# Mutating a minibinder against a DUF551 domain-containing protein

The target is a DUF551 domain-containing protein from Oxalobacteraceae, possibly a single domain of it: MNLIETLTWIPVSERLPDSDITVLLFDPAANEPVWLGFWNDADNCWYYVDAEEATPTHWAEMPEGPTE

The starting design is a minibinder of 93 residues: SVLERLRRRLEELQAAVDYRLPYGYDMADFIKALLGLVSKMEAGRDRHKVEAALESIEKTLERMIAEIESEESARRMSEILEVVRELLRAIRS

Structure prediction before any mutation:
Amino acid sequence: MNLIETLTWIPVSERLPDSDITVLLFDPAANEPVWLGFWNDADNCWYYVDAEEATPTHWAEMPEGPTE
Amino acid sequence: SVLERLRRRLEELQAAVDYRLPYGYDMADFIKALLGLVSKMEAGRDRHKVEAALESIEKTLERMIAEIESEESARRMSEILEVVRELLRAIRS
Repeated sequence: MNLIETLTWIPVSERLPDSDITVLLFDPAANEPVWLGFWNDADNCWYYVDAEEATPTHWAEMPEGPTE
Repeated sequence: SVLERLRRRLEELQAAVDYRLPYGYDMADFIKALLGLVSKMEAGRDRHKVEAALESIEKTLERMIAEIESEESARRMSEILEVVRELLRAIRS
């Protein structure tokens, strides 16, 4: 039986993740619409994990992935 | 240099990724991100933002290691975390 893991996409307008915790970001207008990033309280903005600024519409907790 | 050594270490860790392990894909994604950050550090670009990204990866790995039951995943994430901490030391020096 295969493990099924679901993602919950949270609008950034509803709530923010903990500051500096890496999450998945969704931006349909970006070159790569789904990528890793984080919210930064100090700068009051989003960043991708490659240090580029981000303007996501939604975020989701990082999945664990298959566990064998 | 320190960055060249750390890049080679990240490439070793990338080659060793085991997608069957818990967080295997996450480890692969973090290593990919870290290789990009090394390139920015080598170019001398965006120091503040690079440091923030490294701190995000550090904090997240620490939480994952604290929560995970898999001893092997924890060990592998700890190896990645060691590189993150060396990169933070390098950028802060």

The site combines strand residues of the target, including L36, F38 and Y47, with loops at D18–T22, V49–E53 and M62–T67. It thus offers hydrophobic surface among many acidic side chains. The binder's helix 2 lies against target L36, V49 and M62, while helix 3 runs from target Y47 past F38 to the D18–T22 loop. Both helices meet target T22.

All structures and effects on binding described here come from computation rather than experiment.

## Step 1: K49R and A52I

Together, K49R and A52I come out ahead of the starting design in the prediction. Both lie in helix 3. Arginine does what lysine did, resting against target Y47 and forming a salt bridge with E53. Alanine 52 touched only target F38, whereas isoleucine also reaches Y47.

Fuller coverage of these aromatic rings plausibly outweighs the contacts lost elsewhere, including a hydrogen bond from binder S56 to target T22, although this step cannot apportion the credit. The double mutant becomes the running best.

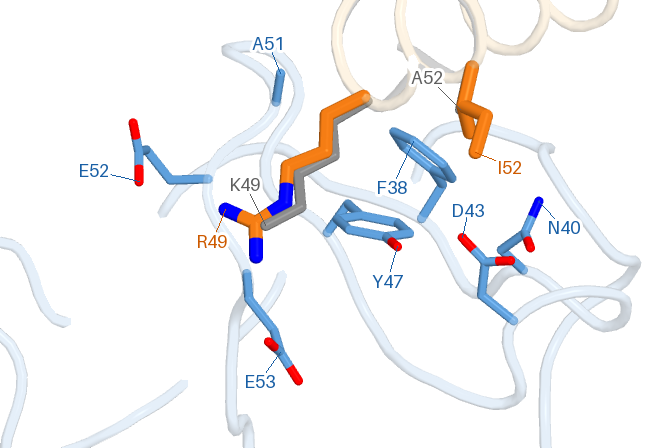
K49R and A52I, with old side chains in gray, new ones in orange and target residues, including F38, Y47 and E53, in blue. Only one of the repeated predictions is pictured each time, with dashes for its possible hydrogen bonds; the text follows the consensus of the predictions, so the two can differ.

## Step 2: Y25D

Y25D leaves predicted affinity about the same. Neither tyrosine nor aspartate makes a lasting contact with the target from this helix 2 position, which may explain why so different a side chain is tolerated. The running best keeps Y25.

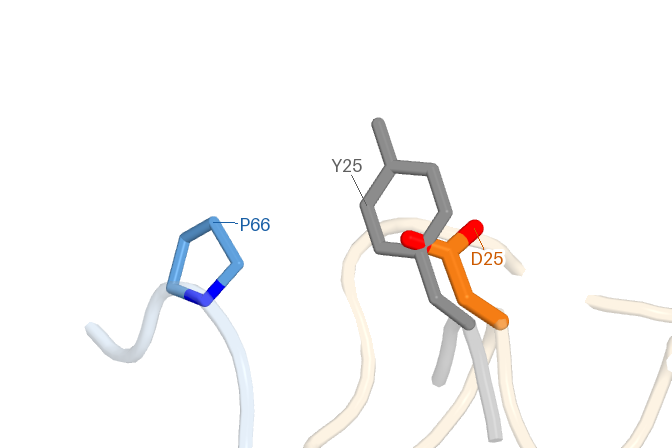
Y25D, shown with target P66.

## Step 3: R20K and Y23V

The loop mutations R20K and Y23V are predicted to weaken binding. Binder R20 only grazed the target's C-terminal residues, but Y23 lay against target P63 and E64 and shared a backbone hydrogen bond with E64. Neither replacement holds a contact, and binder D26 leaves target M62.

The short, branched valine probably anchors the loop less well, though a contribution from R20K cannot be excluded. Both mutations are discarded.

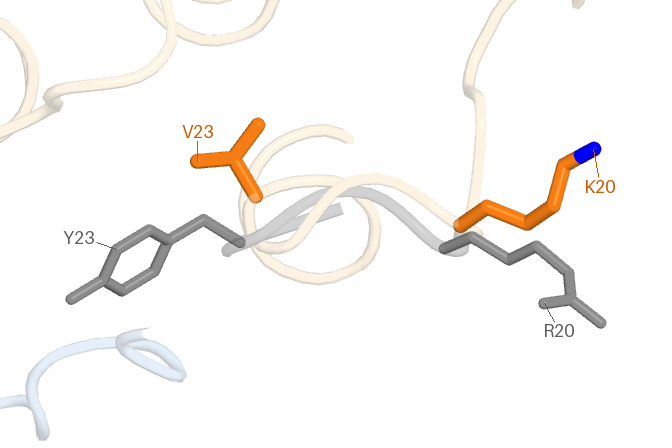
R20K and Y23V, with the old binder superimposed on the new pose and no target residue near enough to draw.

## Step 4: D46E

D46E is computed to be roughly neutral. This binder loop residue sits near target E52, and lengthening it by a methylene group leaves the negative charges close together. Any repulsion presumably persists, and D46 stays.

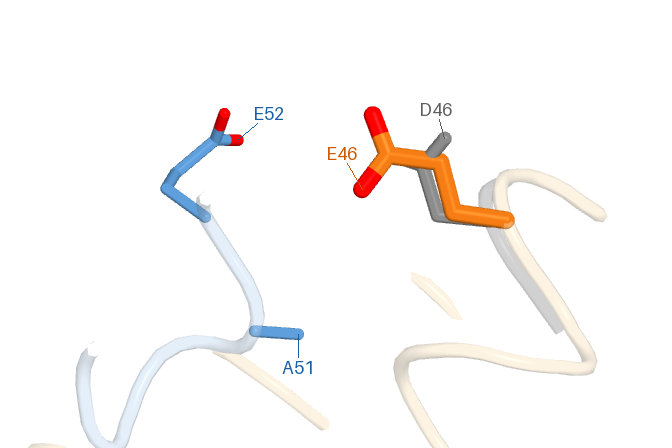
D46E beside target A51 and E52.

## Step 5: F30H and R49F

With F30H and R49F, predicted affinity falls sharply. In helix 2, F30 lay against target T22 and M62, while R49 in helix 3 engaged target Y47 and E53. The variant cannot be placed reliably on the target, so its contacts are unknown.

Histidine is smaller and more polar than phenylalanine, and phenylalanine cannot replace arginine in a salt bridge. Either change could be responsible, and neither is kept.

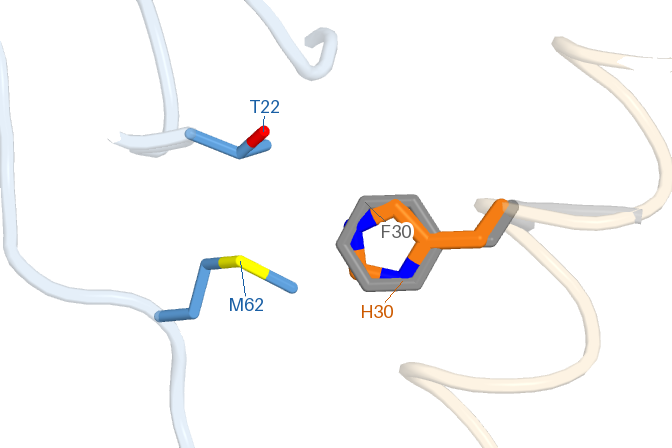
F30H near target T22 and M62, with the variant superimposed on the earlier design's pose.

## Step 6: L37N

L37N comes out about level with the running best in the prediction. Like leucine, asparagine touches target D50 from helix 2, and its amide adds a hydrogen bond to the backbone of target V49.

Other contacts shift as well. For example, binder K32 gains a salt bridge to target E32, while binder R63 loses its bridge to target D18. The gains and losses appear to cancel, and L37 is retained.

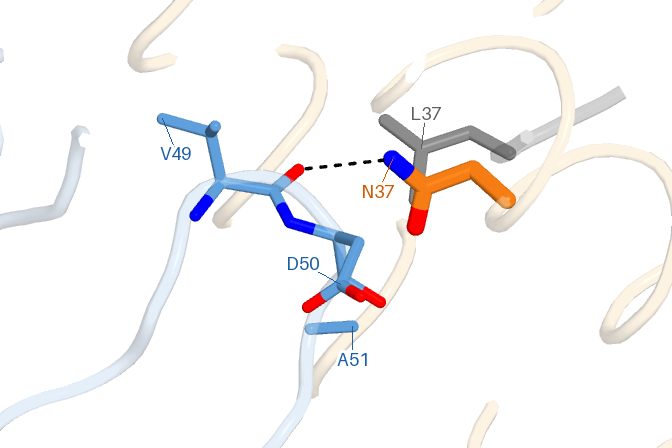
L37N with target V49, D50 and A51.

## Step 7: F30Y

F30Y is predicted to stabilize the complex. Phenylalanine contacted target T22 and M62. Tyrosine gives up M62 but stays against T22 and now hydrogen bonds to it. Threonine carries both a methyl and a hydroxyl group, so a ring with a polar tip is a plausible match.

Binder A33 and L37 also gain contacts with target D50 and A51, respectively, although binder Y23 loses its backbone hydrogen bond to target E64. F30Y joins the running best.

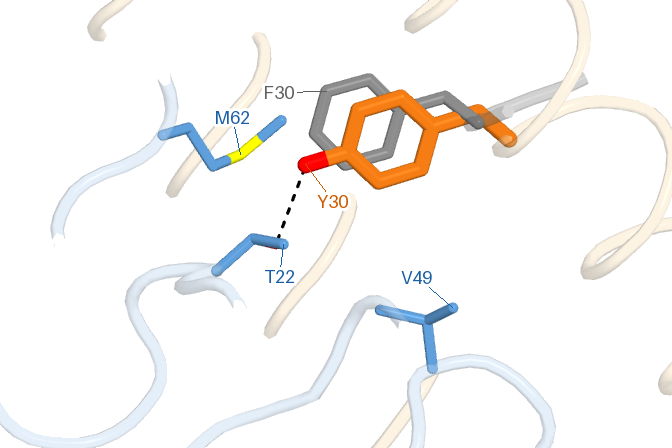
F30Y among target T22, V49 and M62.

## Step 8: Y30Q and L37A

The combination of Y30Q and L37A is computed to be strongly unfavorable. Glutamine still hydrogen bonds to target T22 but lacks the close packing that the ring supplied. Alanine at position 37 no longer reaches target D50 or A51, and binder A33 also parts from D50.

A hydrogen bond at position 30 seems insufficient when helix 2 loses this much packing, though the cost cannot be divided between the mutations. The running best is unchanged.

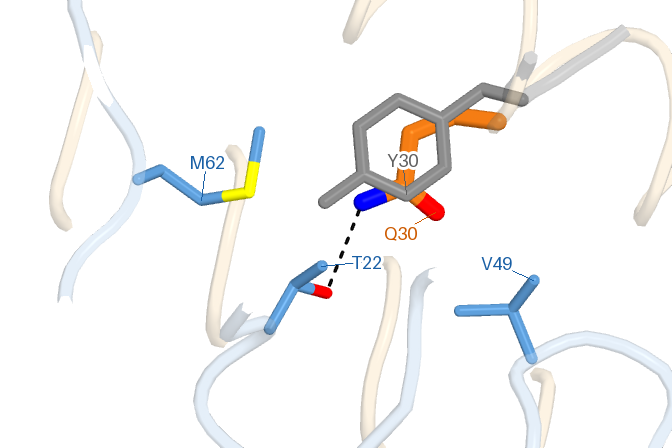
Y30Q among target T22, V49 and M62.

## Step 9: R49K and S56N

R49K with S56N comes out far behind in the prediction. Lysine keeps the contact with target Y47 and pairs with E53. At position 56, serine fitted against target D20 and F38 and hydrogen bonded to the D20 backbone. Asparagine leaves D20 and bonds to target T22 instead.

Meanwhile, binder Y30 loses its hold on T22, and binder K59 its bond to the backbone of target S19. One reading is that the larger amide disrupts the network around this loop, although S56N is not tested alone. The pair is dropped.

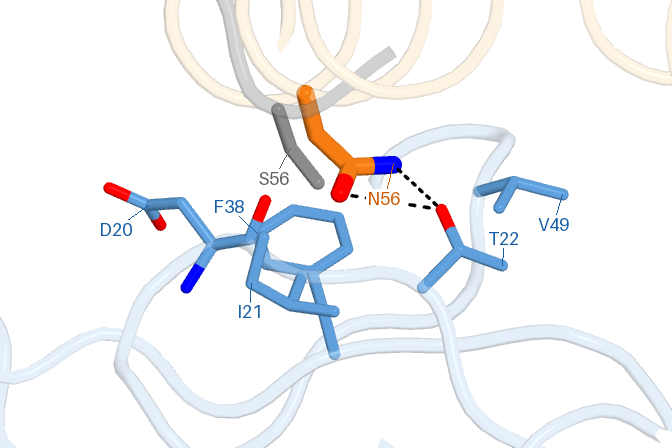
S56N with target D20, I21, T22, F38 and V49.

## Step 10: A33D and I57L

A33D and I57L are predicted to destabilize the complex severely. In helix 2, A33 sat against target V49 and D50, and aspartate retains only V49. In helix 3, I57 brushed target V49, whereas leucine makes no stable contact. Binder D29 and Y30 also disengage from target L36 and T22, respectively.

A carboxylate beside a hydrophobic valine and an acidic D50 is a likely source of strain, but the altered branching at position 57 could matter too. Neither mutation is carried forward.

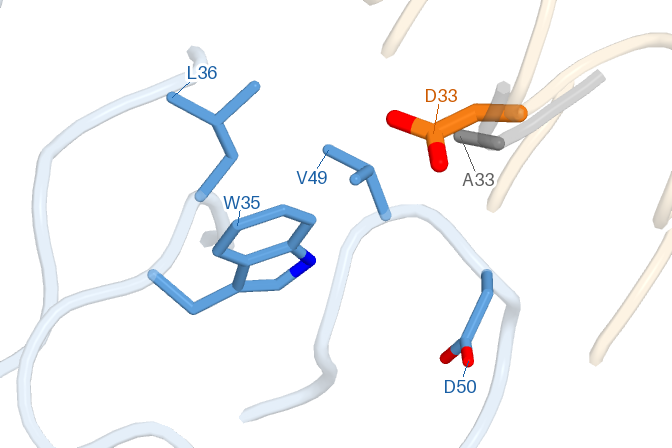
A33D with target W35, L36, V49 and D50.

## Step 11: T60M

Predicted affinity falls steeply with T60M. From helix 3, threonine hydrogen bonded to both the backbone and the side chain of target T22. Methionine touches target I21 and T22 but makes neither bond. The added hydrophobic contact apparently cannot replace a well-placed hydroxyl, and T60 remains.

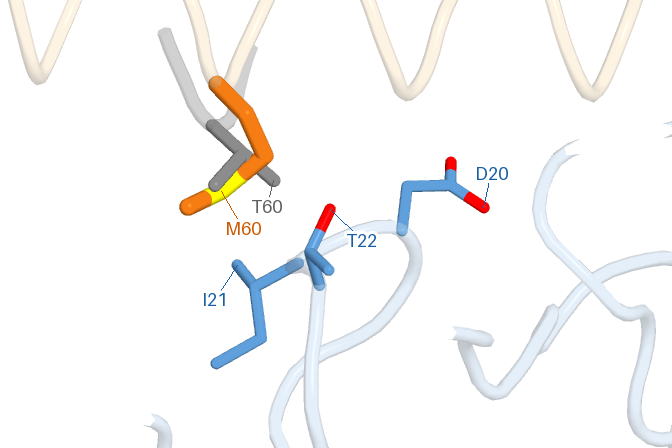
T60M beside target D20, I21 and T22.

## Step 12: D26F

D26F is predicted to strengthen binding. Aspartate at this helix 2 position touched only target M62, whereas phenylalanine spans target T22, L36 and M62. An aromatic ring probably suits this largely nonpolar patch better than a carboxylate, which is costly to remove from water.

The preceding binder loop also gains contacts, P22 with target E64 and T67, and Y23 with target P63, while binder L37 loses target A51. D26F enters the running best.

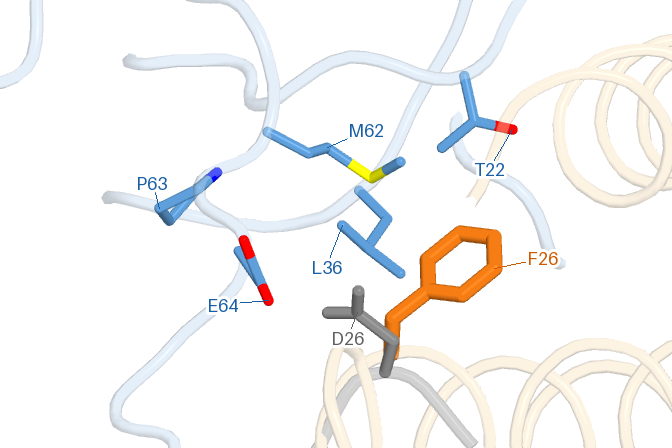
D26F with target T22, L36, M62, P63 and E64.

## Step 13: Y30F

The reversion Y30F is computed to be unfavorable. Phenylalanine still touches target T22 but loses the hydrogen bond to it and the contact with target V49. Binder F26 also separates from T22, and binder Y25 from target P63.

In agreement with step 7, the tyrosine hydroxyl appears useful whether position 26 holds aspartate or phenylalanine. Y30 stays.

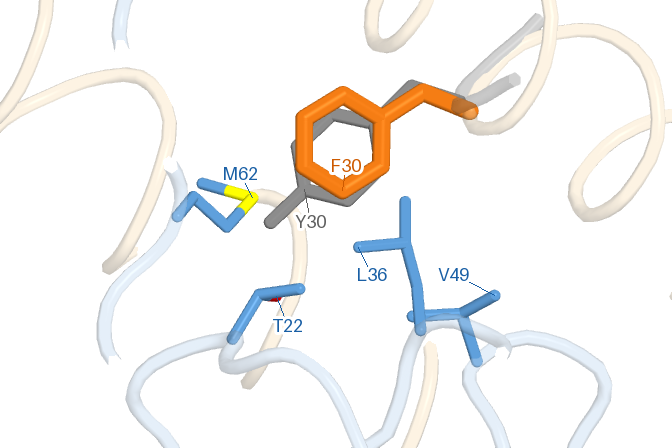
Y30F among target T22, L36, V49 and M62.

## Step 14: D29E

With D29E, predicted affinity hardly moves. Both acids rest against target L36 from helix 2. The longer glutamate gains a hydrogen bond to target W35 but also approaches the negative charge of target E32, and these effects may offset each other. The running best keeps D29.

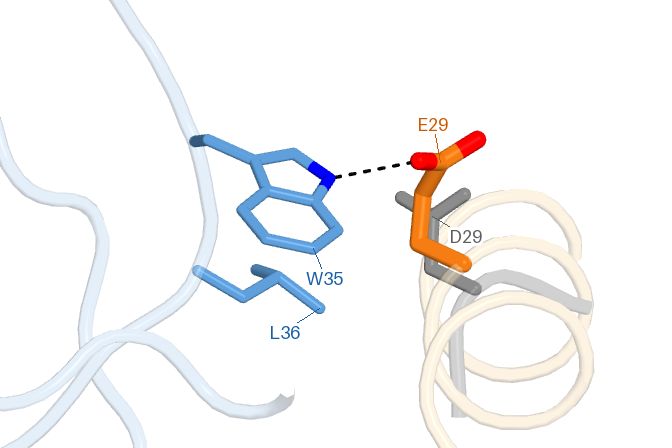
D29E beside target W35 and L36.

## Step 15: R49K

On its own, R49K makes no appreciable difference to predicted binding. Either basic side chain lies along target Y47 and forms a salt bridge with E53, and R49 is retained.

This result helps interpret earlier pairs. If lysine and arginine were also interchangeable in those backgrounds, A52I probably supplied the gain in step 1 and S56N caused the loss in step 9.

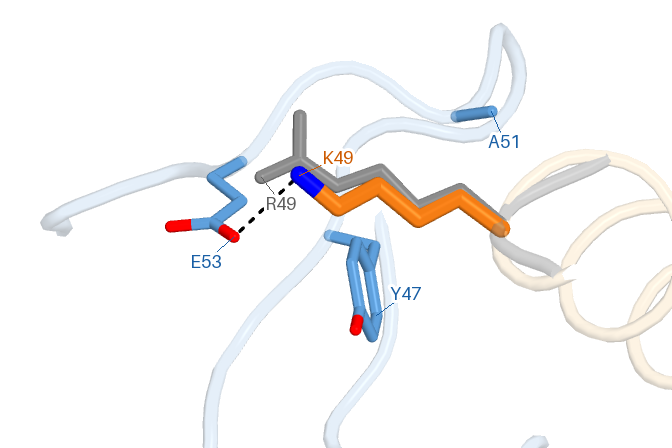
R49K with target Y47, A51 and E53.

## Step 16: S56P

S56P comes out behind in the prediction. Proline keeps serine's contacts with target D20 and F38 and adds I21, but it cannot donate a hydrogen bond to the D20 backbone. Binder F26 and Y30 gain contacts, while binder P22 and Y25 lose contacts with target E64 and P63, respectively.

The missing bond, also absent with asparagine, is a likely cause, and proline may additionally strain helix 3. S56 stays.

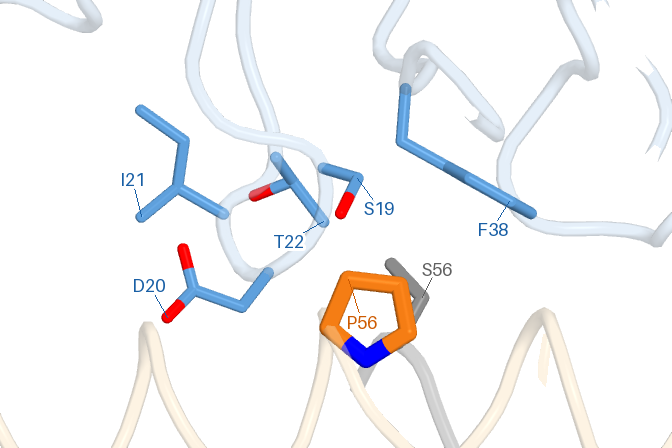
S56P beside target S19 to T22 and F38.

## The design with D26F, F30Y, K49R and A52I

The best design overall is the one reached in step 12, which comes out far ahead of the start in the prediction and has a confidently modelled interface.

Its sequence is: SVLERLRRRLEELQAAVDYRLPYGYFMADYIKALLGLVSKMEAGRDRHRVEIALESIEKTLERMIAEIESEESARRMSEILEVVRELLRAIRS

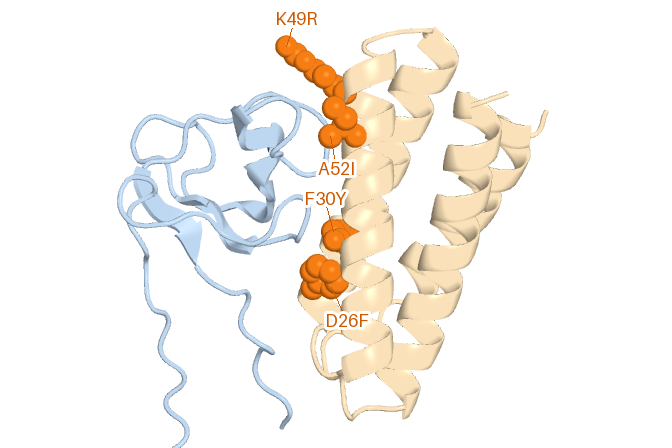
The final complex, with the target in pale blue, the binder in pale orange and the side chains changed from the start as orange spheres.

The predictions favor a binder that surrounds target T22 with both packing and hydrogen bonds. On helix 2, they favor phenylalanine at position 26, covering target T22, L36 and M62, and tyrosine at 30, offering a ring and a hydroxyl together. On helix 3, they favor the small hydroxyl residues S56 and T60, which bond to the backbone of the target's D20–T22 stretch. A larger hydrophobic residue such as isoleucine appears to suit binder position 52, over target F38 and Y47, and either arginine or lysine serves at 49, opposite target E53.

The binder tolerates Y25D, D29E, L37N and D46E without predicted gain. The predictions argue against trading the hydroxyls at 56 and 60 for bulk or for proline. Less certainly, because these mutations came in pairs, they also argue against an acid at 33, a smaller polar residue at 30, loss of the positive charge at 49, and trimming the side chains of Y23 or L37.